Q: The target is a heavy metal transport/detoxification protein from Aquificaceae, possibly a single domain of it: MREIRLKVEGMTCQHCVQRVRTALLQVEGVSWVDVNLEEGTVTVKVEDNVPLESLREAIESYNYRVAGEV

The starting binder is a nanobody, with residues numbered sequentially: QVQLVESGGGLVQAGGSLRLSCAASGSTDTLISEGWYRQAPGKERELVAAINLLRTSTYYADSVKGRFTISRDNAKNTVYLQMNSLKPEDTAVYYCAAQSISGFDFYWGQGTQVTVSS

Predicted structure:
Amino acid sequence: MREIRLKVEGMTCQHCVQRVRTALLQVEGVSWVDVNLEEGTVTVKVEDNVPLESLREAIESYNYRVAGEV
Amino acid sequence: QVQLVESGGGLVQAGGSLRLSCAASGSTDTLISEGWYRQAPGKERELVAAINLLRTSTYYADSVKGRFTISRDNAKNTVYLQMNSLKPEDTAVYYCAAQSISGFDFYWGQGTQVTVSS
């Protein structure tokens, strides 16, 4: 189990928080999601065997951009 | 809206056990995750355990693995934290937190004090 913090561009409103949070919680192995809209960051508690690409794909499916891990 | 009420805190000797409860009321069918944070005096609040209600995944902080168990009774809309083999370092105010599909921020309980004496 690890913590991943991602910088995510394109999240401009509270509805973005709802989309990202729900999308990530539907990824197998994700246990907890904390979206900070002001910082543009998403913190995920996730099993070690879940690839970062799975998280990226969930987020970017809504036309947000994962700029990197922070 | 969701309201969270914690109970079950108290004073216990090291090595002892407590079970915390977090009863949810309101629009509880919208909940997608629940968890327990704790905050000791002079320290930052930390996530101790969490459960993803959309999947079966659980999280435990390394400091509590093997000693704490999170579980949920869906019929009662209540999440539990079973705390075994308690240590003085576990002394903190424990807060229940939840997220709903439609909410923006976490919902928080009022906190329950856990004090572990040596």
């Amino acid at each position: 189990m690890r913590e991943i913090r991602l910088k995510v561009e394109g999240m401009t409103c509270q509805h973005c928080v709802q989309r990202v949070r729900t999308a990530l919680l539907q990824v197998e192995g994700v246990s907890w999601v904390d979206v900070n809209l002001e910082e543009g960051t998403v913190t995920v508690k996730v099993e070690d065997n879940v690839p970062l690409e799975s998280l990226r794909e969930a987020i970017e499916s809504y036309n947000y951009r994962v700029a990197g891990e922070v | 809206q969701v309201q969270l009420v914690e109970s079950g805190g108290g004073l216990v000797q090291a090595g002892g056990s407590l079970r915390l409860s977090c009863a949810a009321s309101g629009s509880t069918d919208t909940l997608i995750s629940e968890g327990w944070y704790r905050q000791a005096p002079g320290k930052e609040r930390e996530l101790v355990a969490a459960i993803n209600l959309l999947r079966t995944s659980t999280y435990y902080a390394d400091s509590v693995k093997g000693r704490f168990t999170i579980s949920r009774d869906n019929a009662k809309n209540t999440v539990y934290l079973q705390m075994n083999s308690l240590k003085p370092e576990d002394t903190a105010v424990y807060y229940c937190a939840a997220q709903s599909i439609s909410g923006f921020d976490f919902y928080w309980g009022q906190g329950t004090q856990v004090t572990v004496s040596s």

A: All the structures and binding changes here are computed predictions, not measurements.

Q: How does R55A+F104Y change binding to the target?

A: It erodes predicted binding, so the starting design stays the running best. In CDR2, the binder's Arg55 lies against target Gln26 and hydrogen-bonds to its backbone, and alanine does neither. In CDR3, Tyr104 keeps the phenylalanine's contacts and adds target Gln18, but binder Gln99 loses its bond to the backbone of target Val33. The lost bonds may explain the decline, though neither replacement is tested alone.

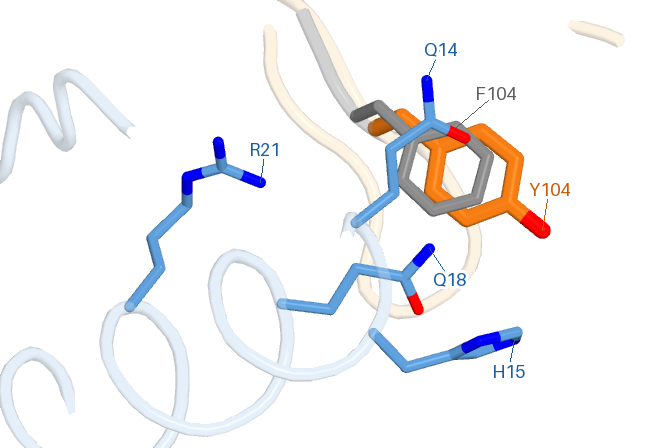
F104Y is shown near target Gln14, His15, Gln18 and Arg21, with the old side chain gray, the new one orange and the target's residues blue. The close-ups each come from a single predicted structure, whose polar contacts are dashed; the text goes by what most predictions agree on, which may be fewer bonds.

Q: What's the binding verdict on T30S?

A: Indifferent: no real change is predicted, and it is not kept. Neither threonine nor serine at this CDR1 position makes lasting contact with the target.

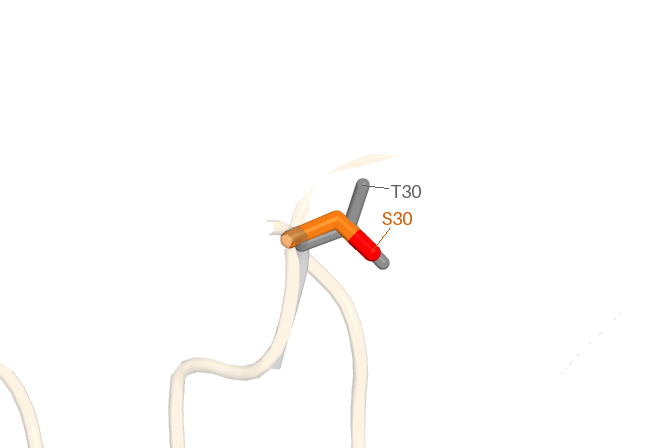
T30S is shown with no target residue near enough to draw.

Q: Briefly, what does Q99V+F104N do to binding?

A: It impairs modelled binding, and the pair is dropped. In CDR3, Val99 touches target Arg21, Leu25 and Trp32, but its nonpolar side chain cannot replace glutamine's hydrogen bond to the Val33 backbone. Asn104 trades target Gln14 for Gln18, and the backbones of binder residues 100 and 104 let go of target Arg21. The added packing apparently fails to repay these losses.

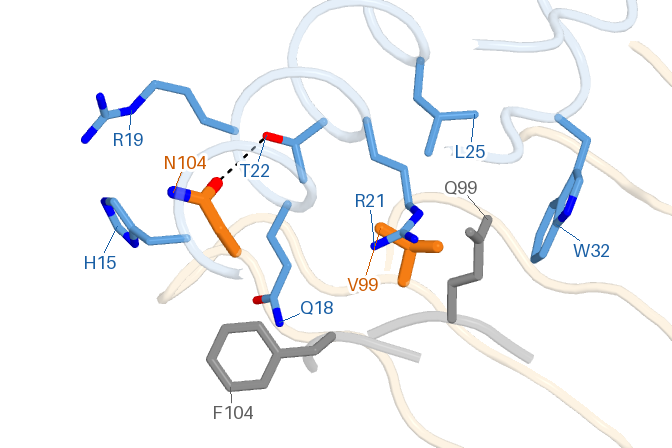
Q99V+F104N is shown among target residues including Gln18, Arg21, Leu25 and Trp32.

Q: With G35L+I51V+S102T, would you call the result a stronger or weaker binder?

A: Far weaker, by prediction, so the running best stands. Leu35 in CDR1 only grazes target Trp32, as glycine does, yet binder Ser33, Tyr37 and Ala50 all lose their packing against that ring. Val51 in CDR2 gives up a faint contact with target Ser31, and Thr102 in CDR3 loses a backbone bond to target Gln18. The leucine may crowd the site around the ring, but this design cannot separate the replacements.

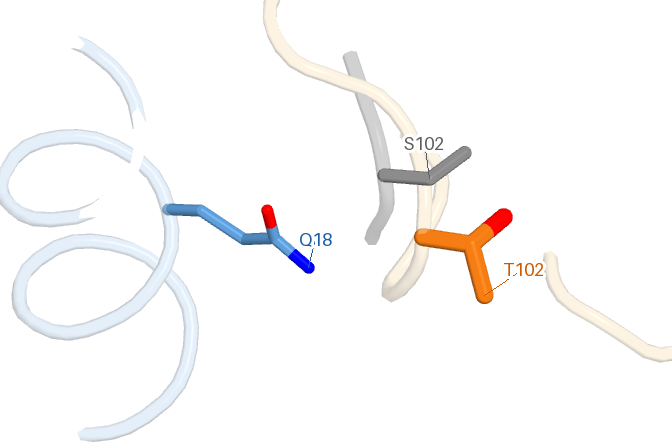
S102T is shown beside target Gln18.

Q: Does I51T make this a better or a worse binder?

A: Neither; it is predicted to stay comparable and is not adopted. Both side chains merely brush target Ser31. Binder Ser57 gains a hydrogen bond to that serine, without evident benefit.

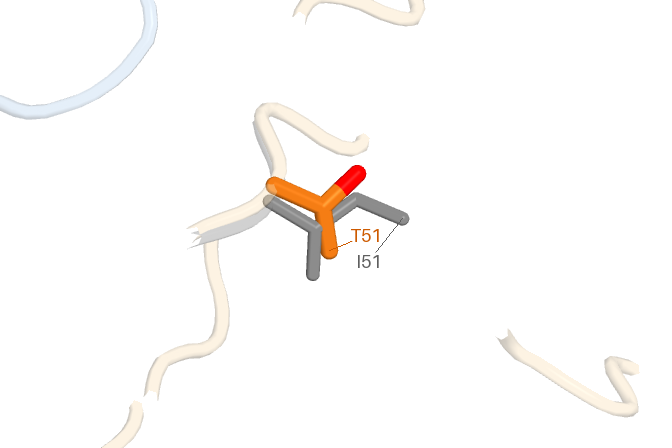
I51T is shown with no target residue within drawing range.

Q: Characterise the binding outcome of S57A+S102N.

A: Computed binding is essentially unchanged, and neither replacement is kept. Ala57 in CDR2 rests against target Ser31 as serine does. Asn102 preserves the bond to target Gln18, which uses the binder's backbone rather than the serine hydroxyl.

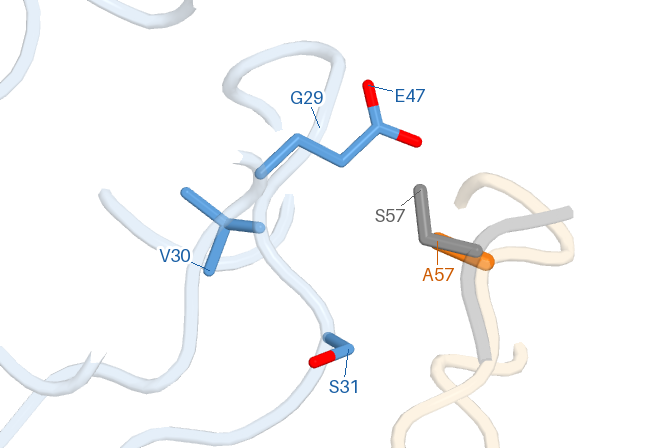
S57A is shown with target Gly29, Val30, Ser31 and Glu47.

Q: How does S57R+T58P change binding?

A: It severely erodes predicted binding and is discarded. In the running best, binder Ser57 sits against target Ser31, while Thr58 skims target Met1 and Ser31. The variant cannot be placed reliably, so its contacts are unknown. Arginine's bulk or proline's constrained backbone could disturb this part of CDR2.

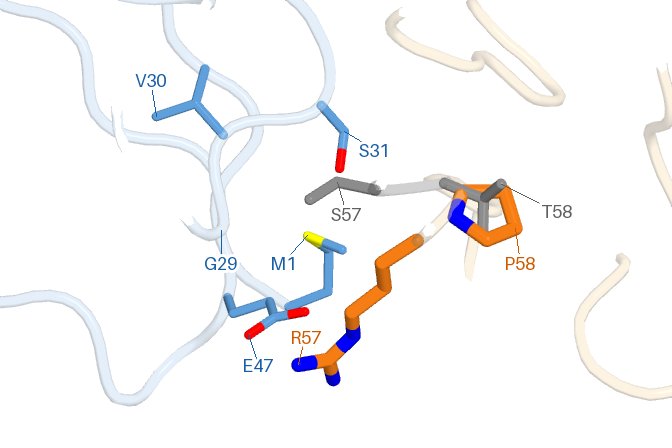
S57R+T58P is laid onto the earlier design's pose, near target Met1, Gly29, Val30, Ser31 and Glu47.

Q: What's the verdict on S33A?

A: Favorable: stronger predicted binding makes this the running best. Ala33 in CDR1 keeps serine's contact with target Trp32 and adds Leu25. Binder Ile32, Gln99 and Phe104 also pick up target Thr22, Trp32 and His15, respectively. Removing a hydroxyl probably suits the hydrophobic surface of leucine and tryptophan, and here a single replacement earns the credit.

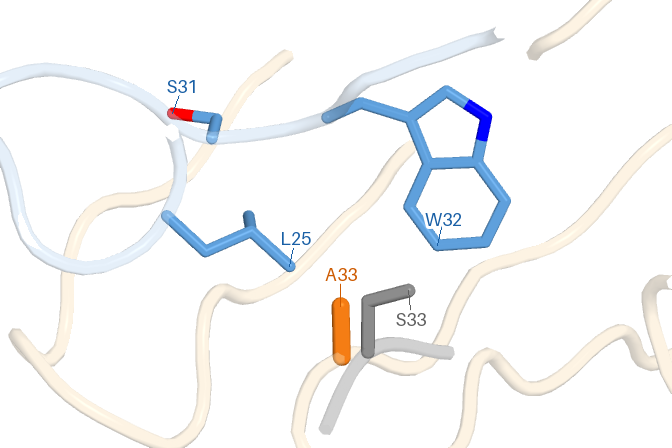
S33A is shown with target Leu25, Ser31 and Trp32.

Q: Briefly, what about G35L alone?

A: It greatly impairs expected binding and is rejected. Binder Gly35 lies at the edge of target Trp32, and with leucine no dependable bound arrangement emerges. This replacement is therefore enough for a large loss. Given the packing lost in the earlier Leu35 design, a plausible reading is that the ring needs the room glycine leaves.

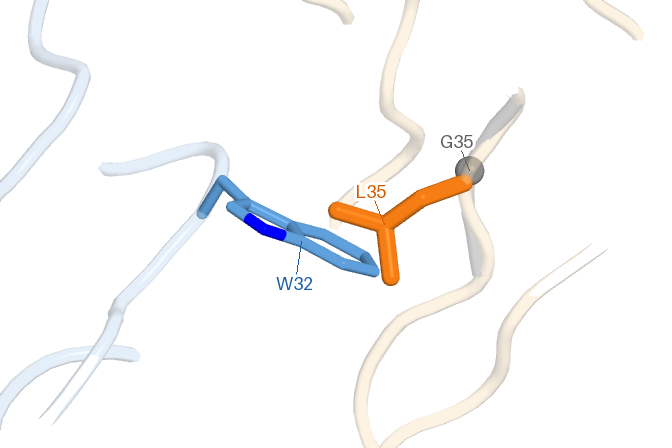
G35L is laid onto the earlier design's pose, beside target Trp32.

Q: Would A33P+A97M give a stronger or weaker binder?

A: Much weaker in the prediction, so both alanines stay. Binder Ala33 touches target Leu25 and Trp32, and Ala97 in CDR3 also meets Trp32. The variant has no trustworthy placement from which to read contacts. Proline may distort CDR1, or methionine may overfill the space around the ring.

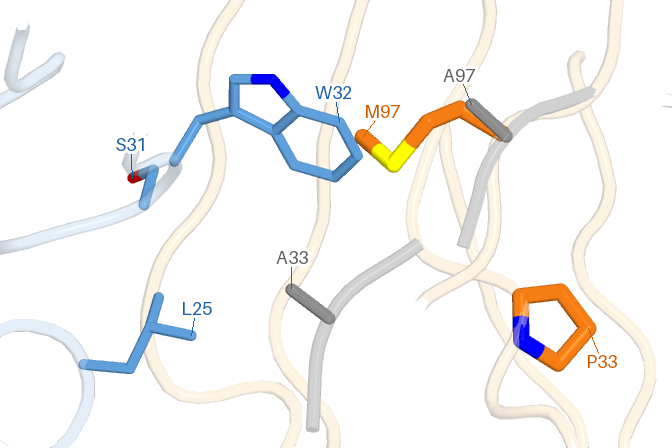
A33P+A97M is laid onto the earlier design's pose, with target Leu25, Ser31 and Trp32.

Q: Is the binder better or worse with I51T+S102Y?

A: Neither; modelled binding stays comparable, and the running best holds. Thr51 still only brushes target Ser31, while Tyr102 loses the backbone bond to target Gln18. Binder Phe104 exchanges target His15 and Gln18 for Val17, and binder Arg55 loses a salt bridge to target Glu28. The contacts do not explain why these losses cost so little.

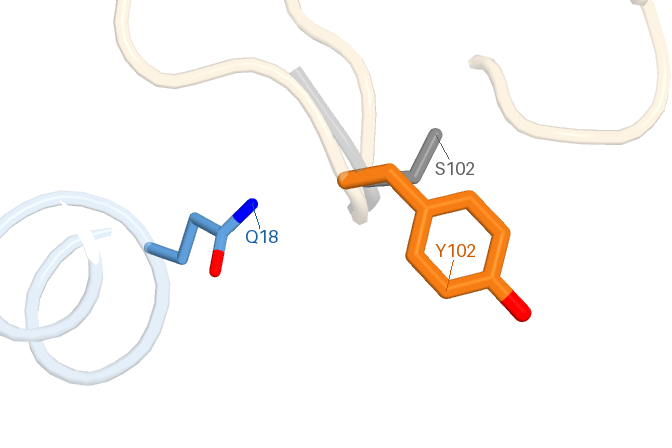
S102Y is shown next to target Gln18.

Q: Characterise the outcome of G103S+F104S.

A: Predicted binding improves, and this becomes the running best. Both CDR3 positions keep their backbone bonds to target Arg21. Ser104 gives up the ring's contacts with target His15 and Gln18, but touches Val17 and adds a hydrogen bond to Gln14. Binder Phe106 reaches target Arg21, while binder Ser102 loses its bond to Gln18. A small hydroxyl group may suit the Gln14 amide, though either replacement could be responsible.

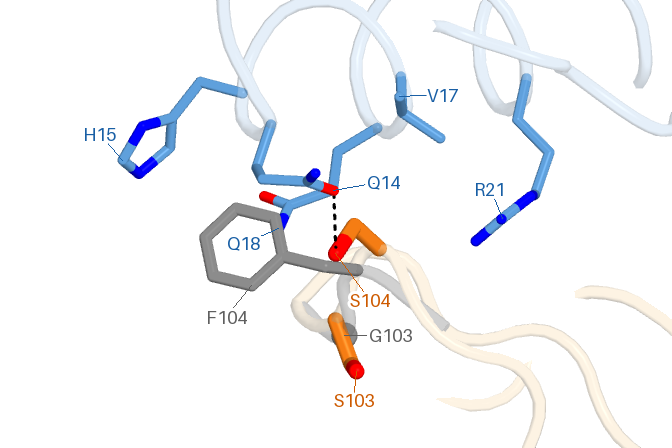
G103S+F104S is shown with target Gln14, His15, Val17, Gln18 and Arg21.

Q: How does I32E+I101S+S102D change binding?

A: It boosts computed binding, and all three carry forward. In CDR1, Ile32 lies against target Arg21, Thr22 and Leu25, whereas Glu32 keeps only Thr22 and hydrogen-bonds to it. In CDR3, Ser101 trades isoleucine's contact with Thr22 for a backbone bond to target Gln18, which Asp102 hardly reaches. Binder Leu54 gains target Gln26, and binder Phe106 loses Arg21. Polar partners may suit this polar stretch of helix, but the individual contributions are unresolved.

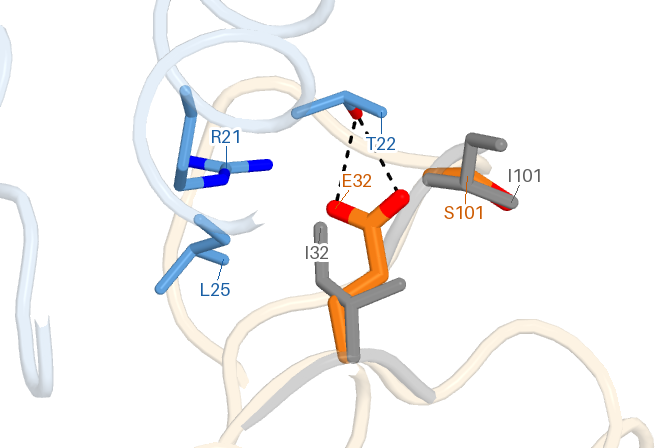
I32E+I101S is shown with target Arg21, Thr22 and Leu25.

Q: What's the binding verdict on S100A?

A: Indifferent: no real change is expected, so serine stays. This CDR3 position bonds to target Arg21 through its backbone, and alanine does the same.

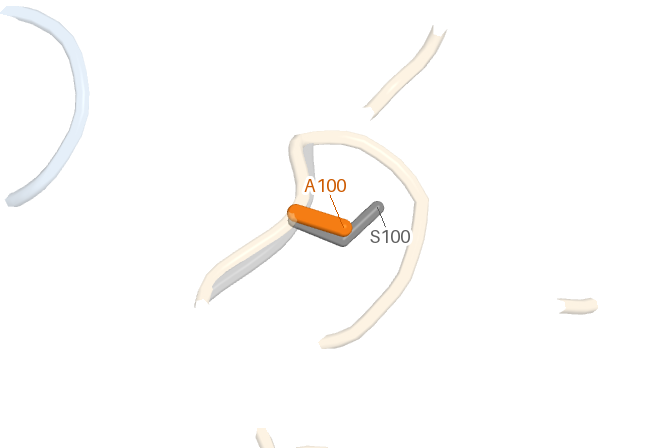
S100A is shown with no target residue close enough to include.

Q: Briefly, what does L31I+Y59W do to binding?

A: It improves predicted binding, giving a new running best. Position 31 in CDR1 has no stable target contact before or after. In CDR2, Trp59 retains tyrosine's contacts with target Met1 and Lys45, adds Val46 and hydrogen-bonds to the Arg2 backbone. Binder Ala50 and Ser57 also gain contacts with target Ser31. The larger ring and its NH donor are the likelier cause, although Y59W is not tested alone.

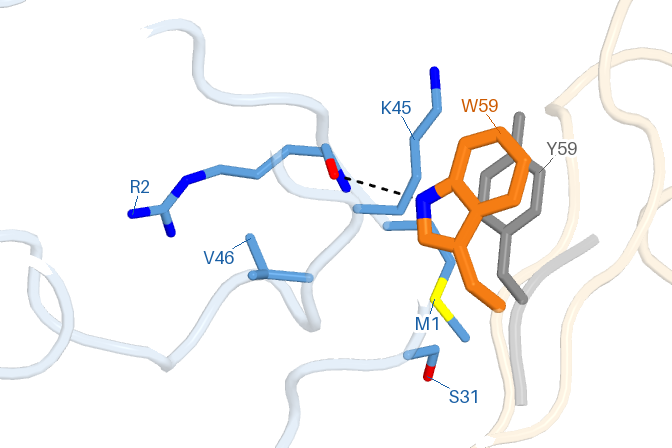
Y59W is shown with target Met1, Arg2, Ser31, Lys45 and Val46.

Q: With N52V+F106M, is the binder stronger or weaker?

A: Far weaker, as modelled, and the pair is dropped. In CDR2, Asn52 hydrogen-bonds to the backbone of target Leu25 and Val30, whereas valine keeps only the contact with Ser31. In CDR3, Met106 holds target Trp32 but loses phenylalanine's contact with Asp34. Binder Arg55 also parts from target Glu28, and binder Ser57 from target Gly29 and Val30. Losing the amide plausibly loosens CDR2, though the methionine may share the blame.

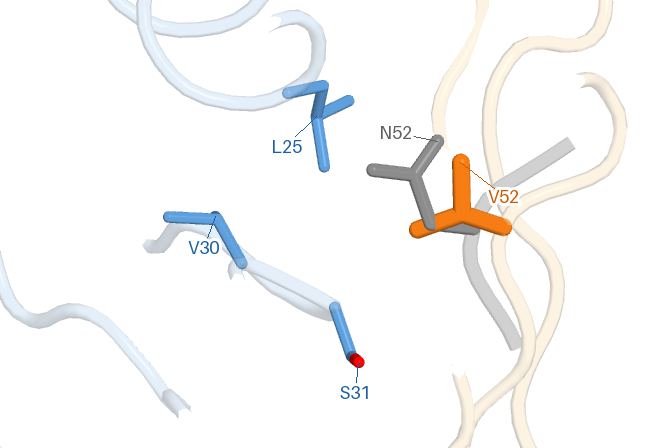
N52V is shown with target Leu25, Val30 and Ser31.

Q: Which design is best overall?

A: It carries L31I+I32E+S33A+Y59W+I101S+S102D+G103S+F104S and is predicted to bind far better than the start, with a confidently modelled interface. Its sequence is: QVQLVESGGGLVQAGGSLRLSCAASGSTDTIEAEGWYRQAPGKERELVAAINLLRTSTWYADSVKGRFTISRDNAKNTVYLQMNSLKPEDTAVYYCAAQSSDSSDFYWGQGTQVTVSS

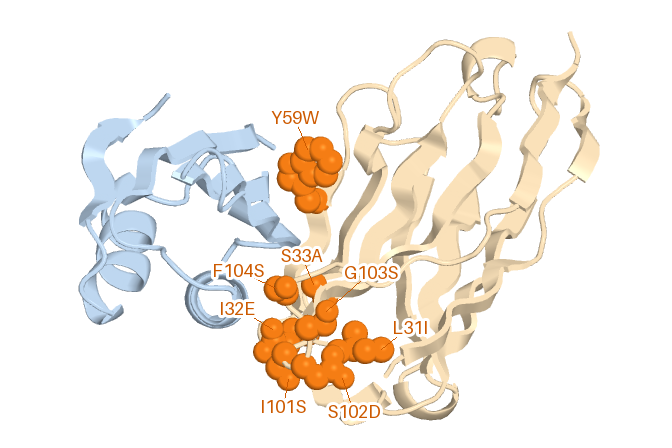
The whole final complex is shown with the target pale blue, the binder pale orange and side chains that differ from the start as orange spheres.

Q: What does this target want from a binder?

A: The predictions favor a close fit around target Trp32, supplied by the binder's small Ala33, Ala50 and Ala97 and larger Tyr37, Leu47 and Phe106, with Gly35 apparently leaving room. They also favor side chains that can hydrogen-bond to the target's backbone: Asn52, Arg55, Trp59 and Gln99. Along the target's helix, the preferred designs set polar Glu32 against target Thr22 and Ser104 against target Gln14, while the binder's backbone at 100, 103 and 104 holds target Arg21.

Binder positions 30, 51, 100 and 102 tolerate some variation. The predictions argue against leucine at 35. Less specifically, since these replacements come in pairs, they disfavor designs with valine at 52 or 99, alanine at 55, proline at 33 or 58, or long side chains at 57 or 97.